# Side-chain preferences at an antibody interface with a Lar-family protein

## The target and its site

The target is a Lar-family restriction alleviation protein from Dorea, and the sequence used may represent one domain of it.

Target sequence: MKYSERLKPCPFCGKKAEFRTNTTGTNGENFKYRFNIRCRNCGMNSSHIYGVEITFRNGDFVIIEDESDKAVEEWNRRAEDGKTD

The site is formed mainly by strands and their connecting loops. It includes a polar stretch from Thr21 to Glu29, the aromatic and aliphatic residues Phe31, Tyr33, Ile54, Phe56 and Phe61, and the charged Arg34 and Asp60.

The binder is an antibody Fv, numbered sequentially along each chain. Its residues are labelled VH or VL, and unlabelled residues belong to the target.

Starting design: VH: EVQLVESGGALVQPGRSLRLSCAASGFTFSNSYMHWVRQAPGKGLEWVSGISWSGSTIGYADSVKGRFTISRDNAKNSLYLQVNSLRAEDTALYYCVKDEGDYSDSYENEMAFAYWGQGTLVTVSS VL: DIVMTQFPLSLPVTPGEPASISCRSSQSPDLKPELQILDWYLQKPGQSPQLLIYLVSNRYSGVPDRFSGSGSGTDFTLKISRVEAEDVGVYYCMQDFPPYTFGQGTRLEIK

Backbone model:
Amino acid sequence: MKYSERLKPCPFCGKKAEFRTNTTGTNGENFKYRFNIRCRNCGMNSSHIYGVEITFRNGDFVIIEDESDKAVEEWNRRAEDGKTD
Amino acid sequence: EVQLVESGGALVQPGRSLRLSCAASGFTFSNSYMHWVRQAPGKGLEWVSGISWSGSTIGYADSVKGRFTISRDNAKNSLYLQVNSLRAEDTALYYCVKDEGDYSDSYENEMAFAYWGQGTLVTVSS
Amino acid sequence: DIVMTQFPLSLPVTPGEPASISCRSSQSPDLKPELQILDWYLQKPGQSPQLLIYLVSNRYSGVPDRFSGSGSGTDFTLKISRVEAEDVGVYYCMQDFPPYTFGQGTRLEIK
Repeated sequence: MKYSERLKPCPFCGKKAEFRTNTTGTNGENFKYRFNIRCRNCGMNSSHIYGVEITFRNGDFVIIEDESDKAVEEWNRRAEDGKTD
Repeated sequence: EVQLVESGGALVQPGRSLRLSCAASGFTFSNSYMHWVRQAPGKGLEWVSGISWSGSTIGYADSVKGRFTISRDNAKNSLYLQVNSLRAEDTALYYCVKDEGDYSDSYENEMAFAYWGQGTLVTVSS
Repeated sequence: DIVMTQFPLSLPVTPGEPASISCRSSQSPDLKPELQILDWYLQKPGQSPQLLIYLVSNRYSGVPDRFSGSGSGTDFTLKISRVEAEDVGVYYCMQDFPPYTFGQGTRLEIK
């Protein structure tokens, strides 16, 4: 199941929300995808920027940190708290 | 003015080895992520390997794992690719590539293959 | 590995007309499709590849504004609003999740 399908509607306008990758970068050793959750219609952003951090270990890709579940939970909690529908 | 000059390509028989080199100038080499990308004659691009600024984080494409070794010498501003057990399908122009992003403790950089050398040709004939 | 599929593979264009090149990624079990990002490269005849677009839609320094990138998830598009003779070459998309993979290329030529 795609993570975007787990997102509740925007608490301000009720339209669909999406994940948005903002940057890719490196600290010289590891790579990090920084992303947020954003309403497609009104542009409301999640309160935090989240990350997926990866490295190569013995030539293979390894995810060493993934904040995607945290991002969904925090977005959905705000949508529920803002119950206007 | 980033410059990347590859060397070491040759015509060799299958099963032989070569050492490819890339001389870098015009940037702080010790802060850079470096890559090798190859292109078989008349074909598309294939990422081969990448190496972090310190040399501690290294990636390989599945097609070259166990046969190729990437390394760097930051004192000599040089990137290397040891290509062992060469096969006909390794015939390609090998590009040295600098990633746009430089070292950043805060990940405040962008990753993209912005700078390419002219390539060094490896021909493996059966 | 994420497989990148480009279409069309060959694109004859009349000068002054628009062009559109599509790139589609396979899904990896390790990468959420919503986080997939992509770069575009042009290889002019006899030259090394050059970066055109990074992070899906950002033009690299010196790239004319007639080039634009868009897309998300698994579907990405490069558009040229008015093709010029200097735009001839092979266009490659590349997905930015290691191990990095390129599309097979789209050859743009003047007809």

All structures here are models, and every binding outcome is predicted from them rather than measured. Each mutant is built on the running best, initially the starting design, and compared with it.

## The VH loops and CDR-L3

The first mutant combines VH I58Y with VL F97I. VH Ile58, in CDR-H2, only grazes Phe56 and Gly59, whereas VL Phe97, in CDR-L3, lies against Tyr33, Ile54 and Phe61 and hydrogen-bonds to Tyr33 through its backbone. Predicted binding is unchanged, and neither substitution is kept. The new tyrosine reaches Phe31 while the isoleucine retains only Tyr33, so a gain and a loss may cancel.

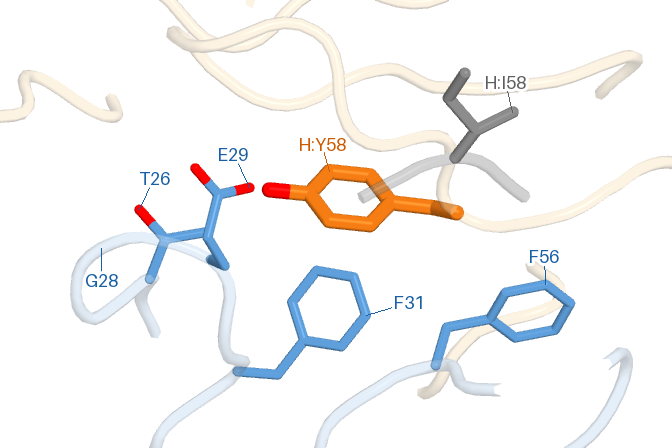
VH I58Y near Glu29, Phe31 and Phe56, with the old binder laid onto the new pose (old side chain gray, new orange, target residues blue). In every panel, a dashed line is a polar contact in that particular model; the text counts only contacts that most of the models share.

VH Y107M replaces a CDR-H3 tyrosine that covers Gly25 to Asn27 and Lys32 and hydrogen-bonds to Asn27, Glu53 and, through its backbone, Arg34. Expected affinity stays about the same, so the starting design stands. Methionine touches only Gly25, suggesting that the tyrosine's extensive contacts contribute little on balance.

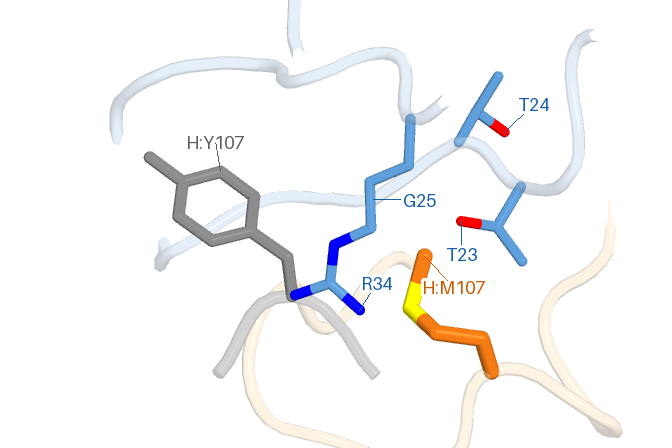
VH Y107M near Thr24, Gly25 and Arg34, with the old binder laid onto the new pose.

In CDR-H1, VH Y33L removes a ring that rests on Thr26, Gly28 and Phe31 and hydrogen-bonds to the Glu29 backbone. The modelled interface neither improves nor deteriorates, and leucine is not adopted. It still meets Phe31, so nonpolar contact appears sufficient here.

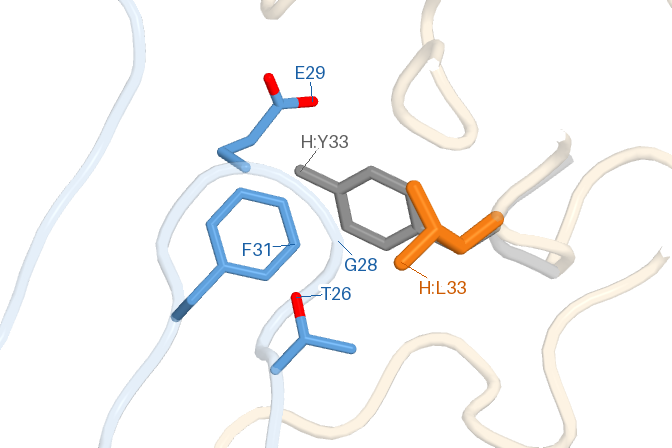
VH Y33L with Thr26, Gly28, Glu29 and Phe31.

VH Y33I revisits that position together with VH S52G, which removes a CDR-H2 serine that touches and hydrogen-bonds to Glu29. Predicted binding is improved, and this mutant becomes the running best. Isoleucine covers Thr26, Gly28 and Phe31, while glycine only brushes Gly28. Elsewhere, VH Tyr60 gains contact with Gly59, and VH Ser104 forms a backbone hydrogen bond with Asn27. Smaller side chains may let the loops settle differently, but neither substitution can be credited alone.

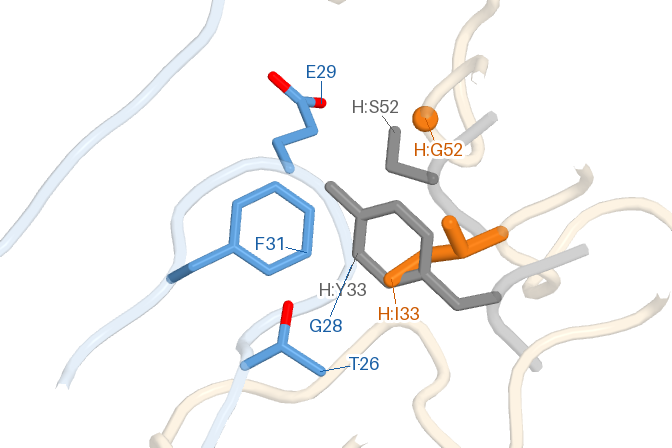
VH Y33I and VH S52G with Thr26, Gly28, Glu29 and Phe31.

The next mutant pairs VH Y107D with VL F97V. The tyrosine now spans Gly25 to Asn27, Asn30, Lys32 and Glu53, with a backbone bond to Arg34, and the phenylalanine contacts Tyr33 and Ile54. No real change in affinity is predicted, and both original residues stay. Aspartate finds no stable partner and valine keeps only Tyr33. Both rings again seem dispensable, although new CDR-L1 contacts, including a salt bridge from VL Lys32 to Asp69, may compensate.

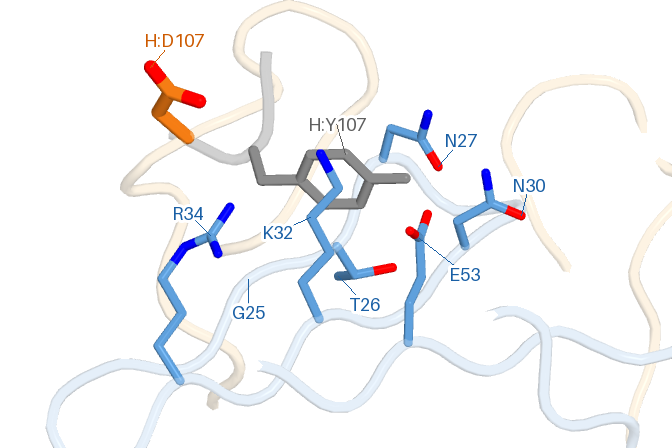
VH Y107D with Gly25 to Asn27, Lys32, Arg34 and Glu53.

## The VL loops and their VH neighbours

VL L55Y enlarges a CDR-L2 leucine that sits against Thr21 and Thr23. This is expected to reduce affinity, and leucine is retained. Tyrosine contacts Thr23 and Thr24 and hydrogen-bonds to the latter, but it leaves Thr21, and VL Gln36 loses its bond to the Phe19 backbone. The larger ring may displace neighbouring loops at a cost its hydrogen bonds cannot repay.

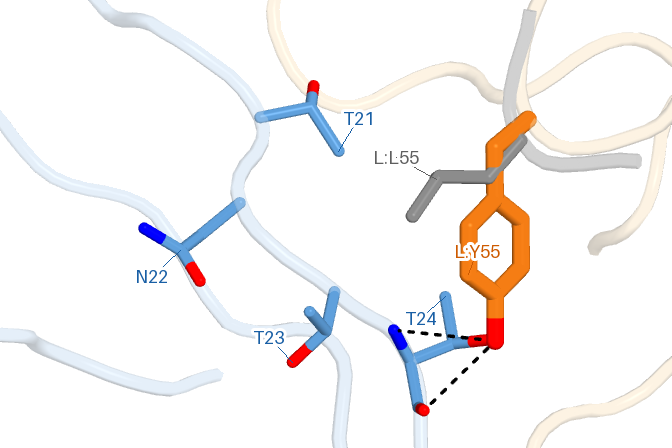
VL L55Y beside Thr21 to Thr24.

VH D102A and VL P98L are then introduced together. VH Asp102, in CDR-H3, shares a backbone hydrogen bond with Gly28, and VL Pro98, in CDR-L3, nestles among Ile54, Phe56 and Phe61. The modelled interface deteriorates sharply, and the pair is discarded. Alanine only skims Thr26, leucine contacts Phe31, Ile54 and Phe56, and VH Tyr60 separates from Gly59. Either substitution could alter loop shape, and this mutant cannot distinguish them.

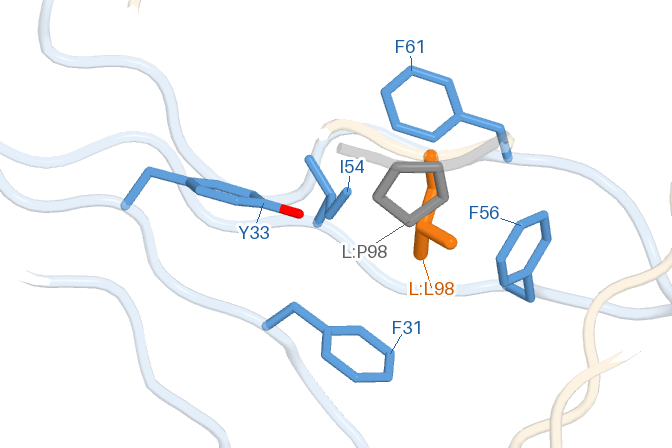
VL P98L among Phe31, Tyr33, Ile54, Phe56 and Phe61.

VL I37K places a charge in CDR-L1 where isoleucine meets Tyr33. Predicted binding is reduced, leaving the running best in place. Lysine touches Thr24 and Tyr33 but forms no salt bridge, and VH Met111 loses Thr24. Confining a charge without a partner is a plausible cost.

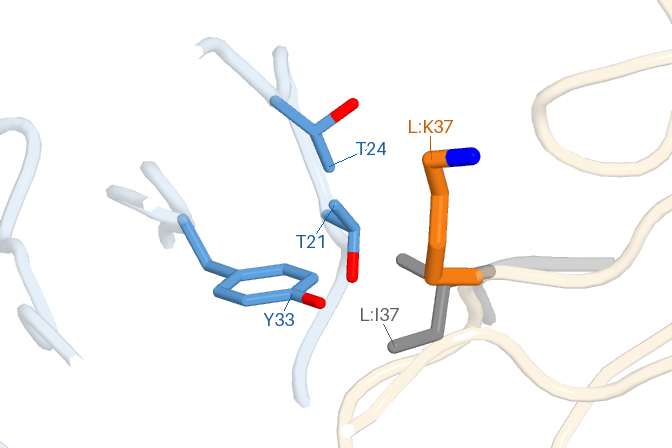
VL I37K with Thr21, Thr24 and Tyr33.

VH S106I accompanies VL L35K in the following mutant. The CDR-H3 serine lies at the margin of Thr26 and Asn27, while the CDR-L1 leucine rests against Tyr33 and Phe35. Expected affinity falls steeply, and neither is carried forward. The complex cannot be modelled with confidence, so its new contacts are unknown. Lysine would be a poor match for the leucine's aromatic surroundings, but the isoleucine may also be responsible.

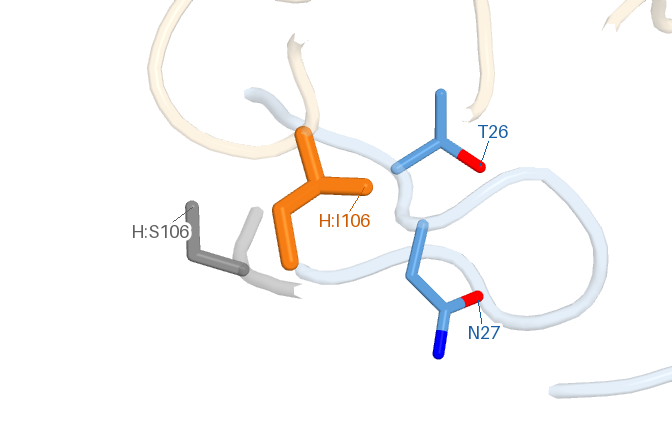
VH S106I near Thr26 and Asn27, with the mutant laid onto the earlier design's pose.

VH T57Y alters a CDR-H2 threonine in contact with Glu29 and Phe56, and its partner VL I37T alters the isoleucine beside Tyr33. The modelled interface deteriorates, so both are dropped. Tyrosine contacts Phe31 and Phe56, and the new threonine touches Thr21 and Tyr33. However, VH Tyr60 loses Gly59, and the salt bridge between VH Lys65 and Asp60 breaks. The added bulk may lift this edge away, though a more polar VL residue 37 could also contribute.

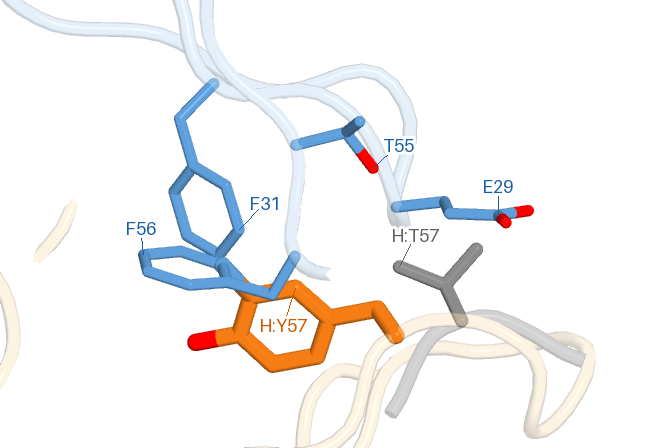
VH T57Y with Glu29, Phe31, Thr55 and Phe56.

VL P99T replaces a CDR-L3 proline that contacts Phe61. Predicted binding is reduced, and proline stays. Threonine makes no lasting target contact, and VH Ile58 loses its backbone bond to Gly59. The proline ring probably helps to hold the loop in shape.

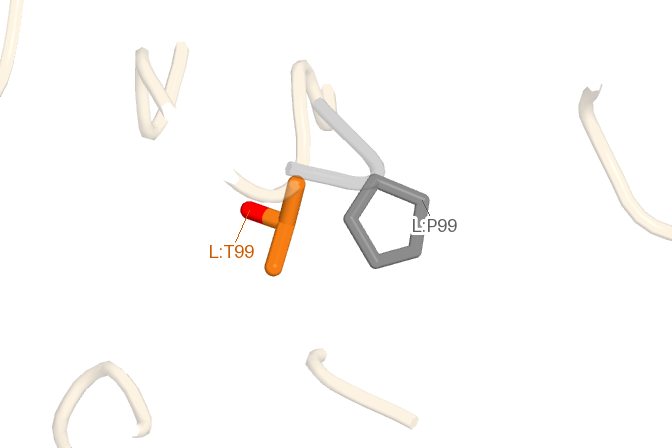
VL P99T with the old binder laid onto the new pose, where no target residue is close enough to be drawn.

## CDR-H2 and the CDR3 loops

VH G52M adds a long side chain where glycine scarcely reaches Gly28. The substitution is expected to enhance affinity, and the mutant becomes the running best. Methionine lies against Glu29 and Phe31, VH Trp47 gains Phe56 and VH Trp53 gains Thr26, although VH Ile33 gives up Thr26 and Gly28. A flexible nonpolar chain probably fills space beside Phe31 that neither serine nor glycine reaches.

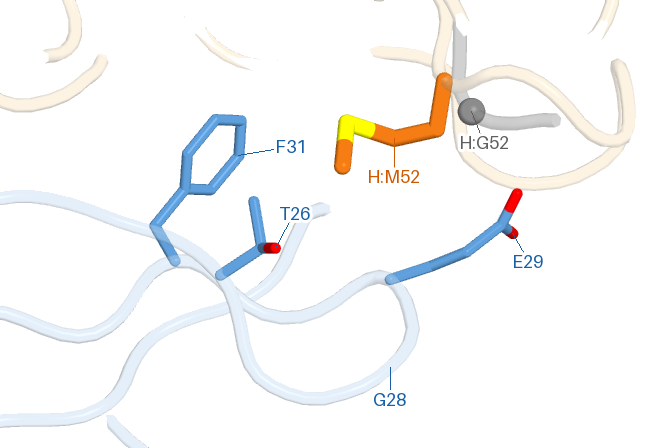
VH G52M with Thr26, Gly28, Glu29 and Phe31.

VH S56R and VH E108D follow as a pair. The CDR-H2 serine has no persistent target contact, and the CDR-H3 glutamate only grazes Thr23 and Thr24. The modelled interface improves, and both enter the running best. Arginine likewise finds no stable partner, whereas aspartate touches Thr23 and forms a salt bridge with Arg34. Better placement of the shorter acid is the likelier explanation, although neither substitution is tested alone.

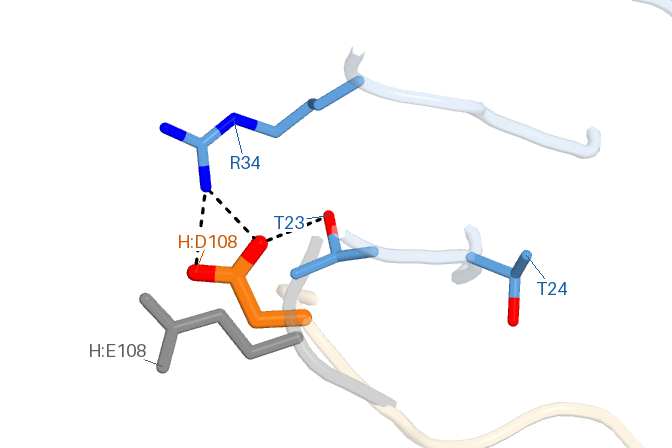
VH E108D with Thr23, Thr24 and Arg34.

VH Y107D and VL P98L now reappear in combination. The tyrosine has only slight contact with Thr26 and Arg34, while the proline touches Phe31, Ile54, Phe56 and Phe61. Predicted binding is unchanged, and the running best stands. Aspartate remains equally peripheral, and leucine keeps Phe31 and Phe56. This tolerance casts suspicion on VH D102A for the earlier steep loss, but the changed background prevents a firm assignment.

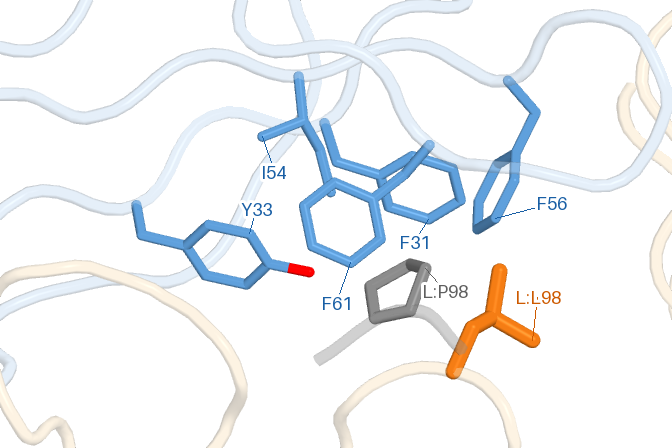
VL P98L with Phe31, Tyr33, Ile54, Phe56 and Phe61.

VH Y107E changes the same peripheral tyrosine, alongside VL P99I at the proline touching Phe61. Affinity is expected to fall, and the pair is not kept. Glutamate forms a salt bridge with Arg34 and isoleucine preserves the Phe61 contact, yet VL Pro98 loses Ile54 and Phe56. As with VL P99T, a change in CDR-L3 shape could explain the loss, though the glutamate is not excluded.

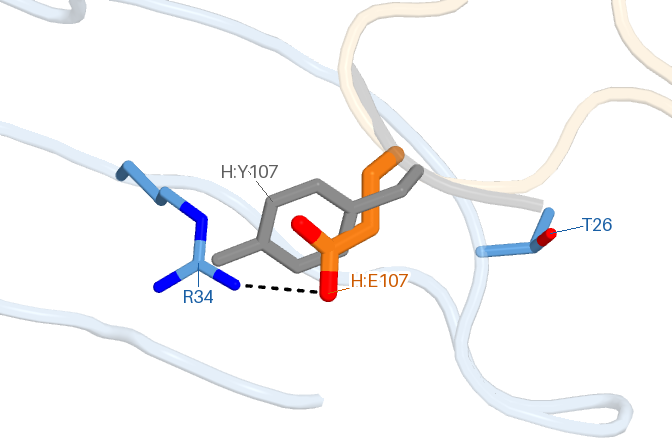
VH Y107E with Thr26 and Arg34.

## The resulting interface

The best design overall carries VH Y33I, S52M (by way of glycine), S56R and E108D, with VL unchanged. Its interface is modelled confidently, and its predicted binding is greatly improved over the start.

Final design: VH: EVQLVESGGALVQPGRSLRLSCAASGFTFSNSIMHWVRQAPGKGLEWVSGIMWSGRTIGYADSVKGRFTISRDNAKNSLYLQVNSLRAEDTALYYCVKDEGDYSDSYDNEMAFAYWGQGTLVTVSS VL: DIVMTQFPLSLPVTPGEPASISCRSSQSPDLKPELQILDWYLQKPGQSPQLLIYLVSNRYSGVPDRFSGSGSGTDFTLKISRVEAEDVGVYYCMQDFPPYTFGQGTRLEIK

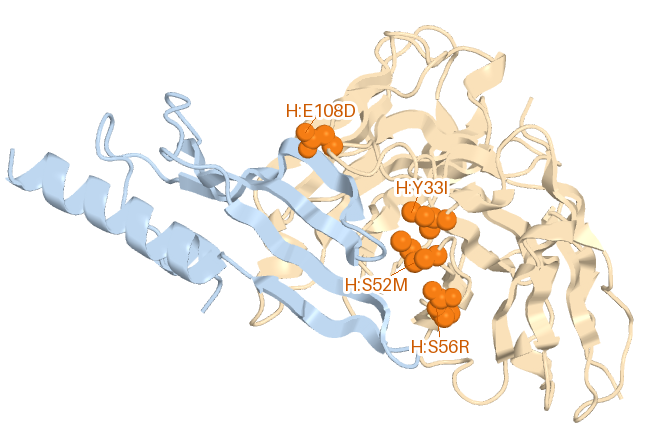
The whole final complex, with the target pale blue, the binder pale orange and side chains that differ from the start as orange spheres.

The predictions favor nonpolar coverage of the target's aromatic and aliphatic residues. VH Met52 and Met111 meet Phe31, VL Leu35 meets Phe35, and VL Ile37 meets Tyr33, while VL Phe97, Pro98 and Pro99 together cover Ile54, Phe56 and Phe61. Aliphatic side chains suffice at VH 33, and VL 97 and VH 107 appear not to need their rings.

Around this core, the models favor well-placed polar partners: VH Trp53, Ser54 and Thr57 for Glu29, VH Asp108 for Arg34, VH Lys65 for Asp60, and the backbones of VH Ile58 and Tyr60 for Gly59.

They disfavor lysine at VL 37, tyrosine at VL 55 and replacement of VL Pro99. On the weaker evidence of paired substitutions, they also argue against VH D102A, S106I and T57Y and against VL L35K and I37T. An added hydrogen bond or salt bridge does not by itself improve predicted binding, particularly when neighbouring loops lose their contacts.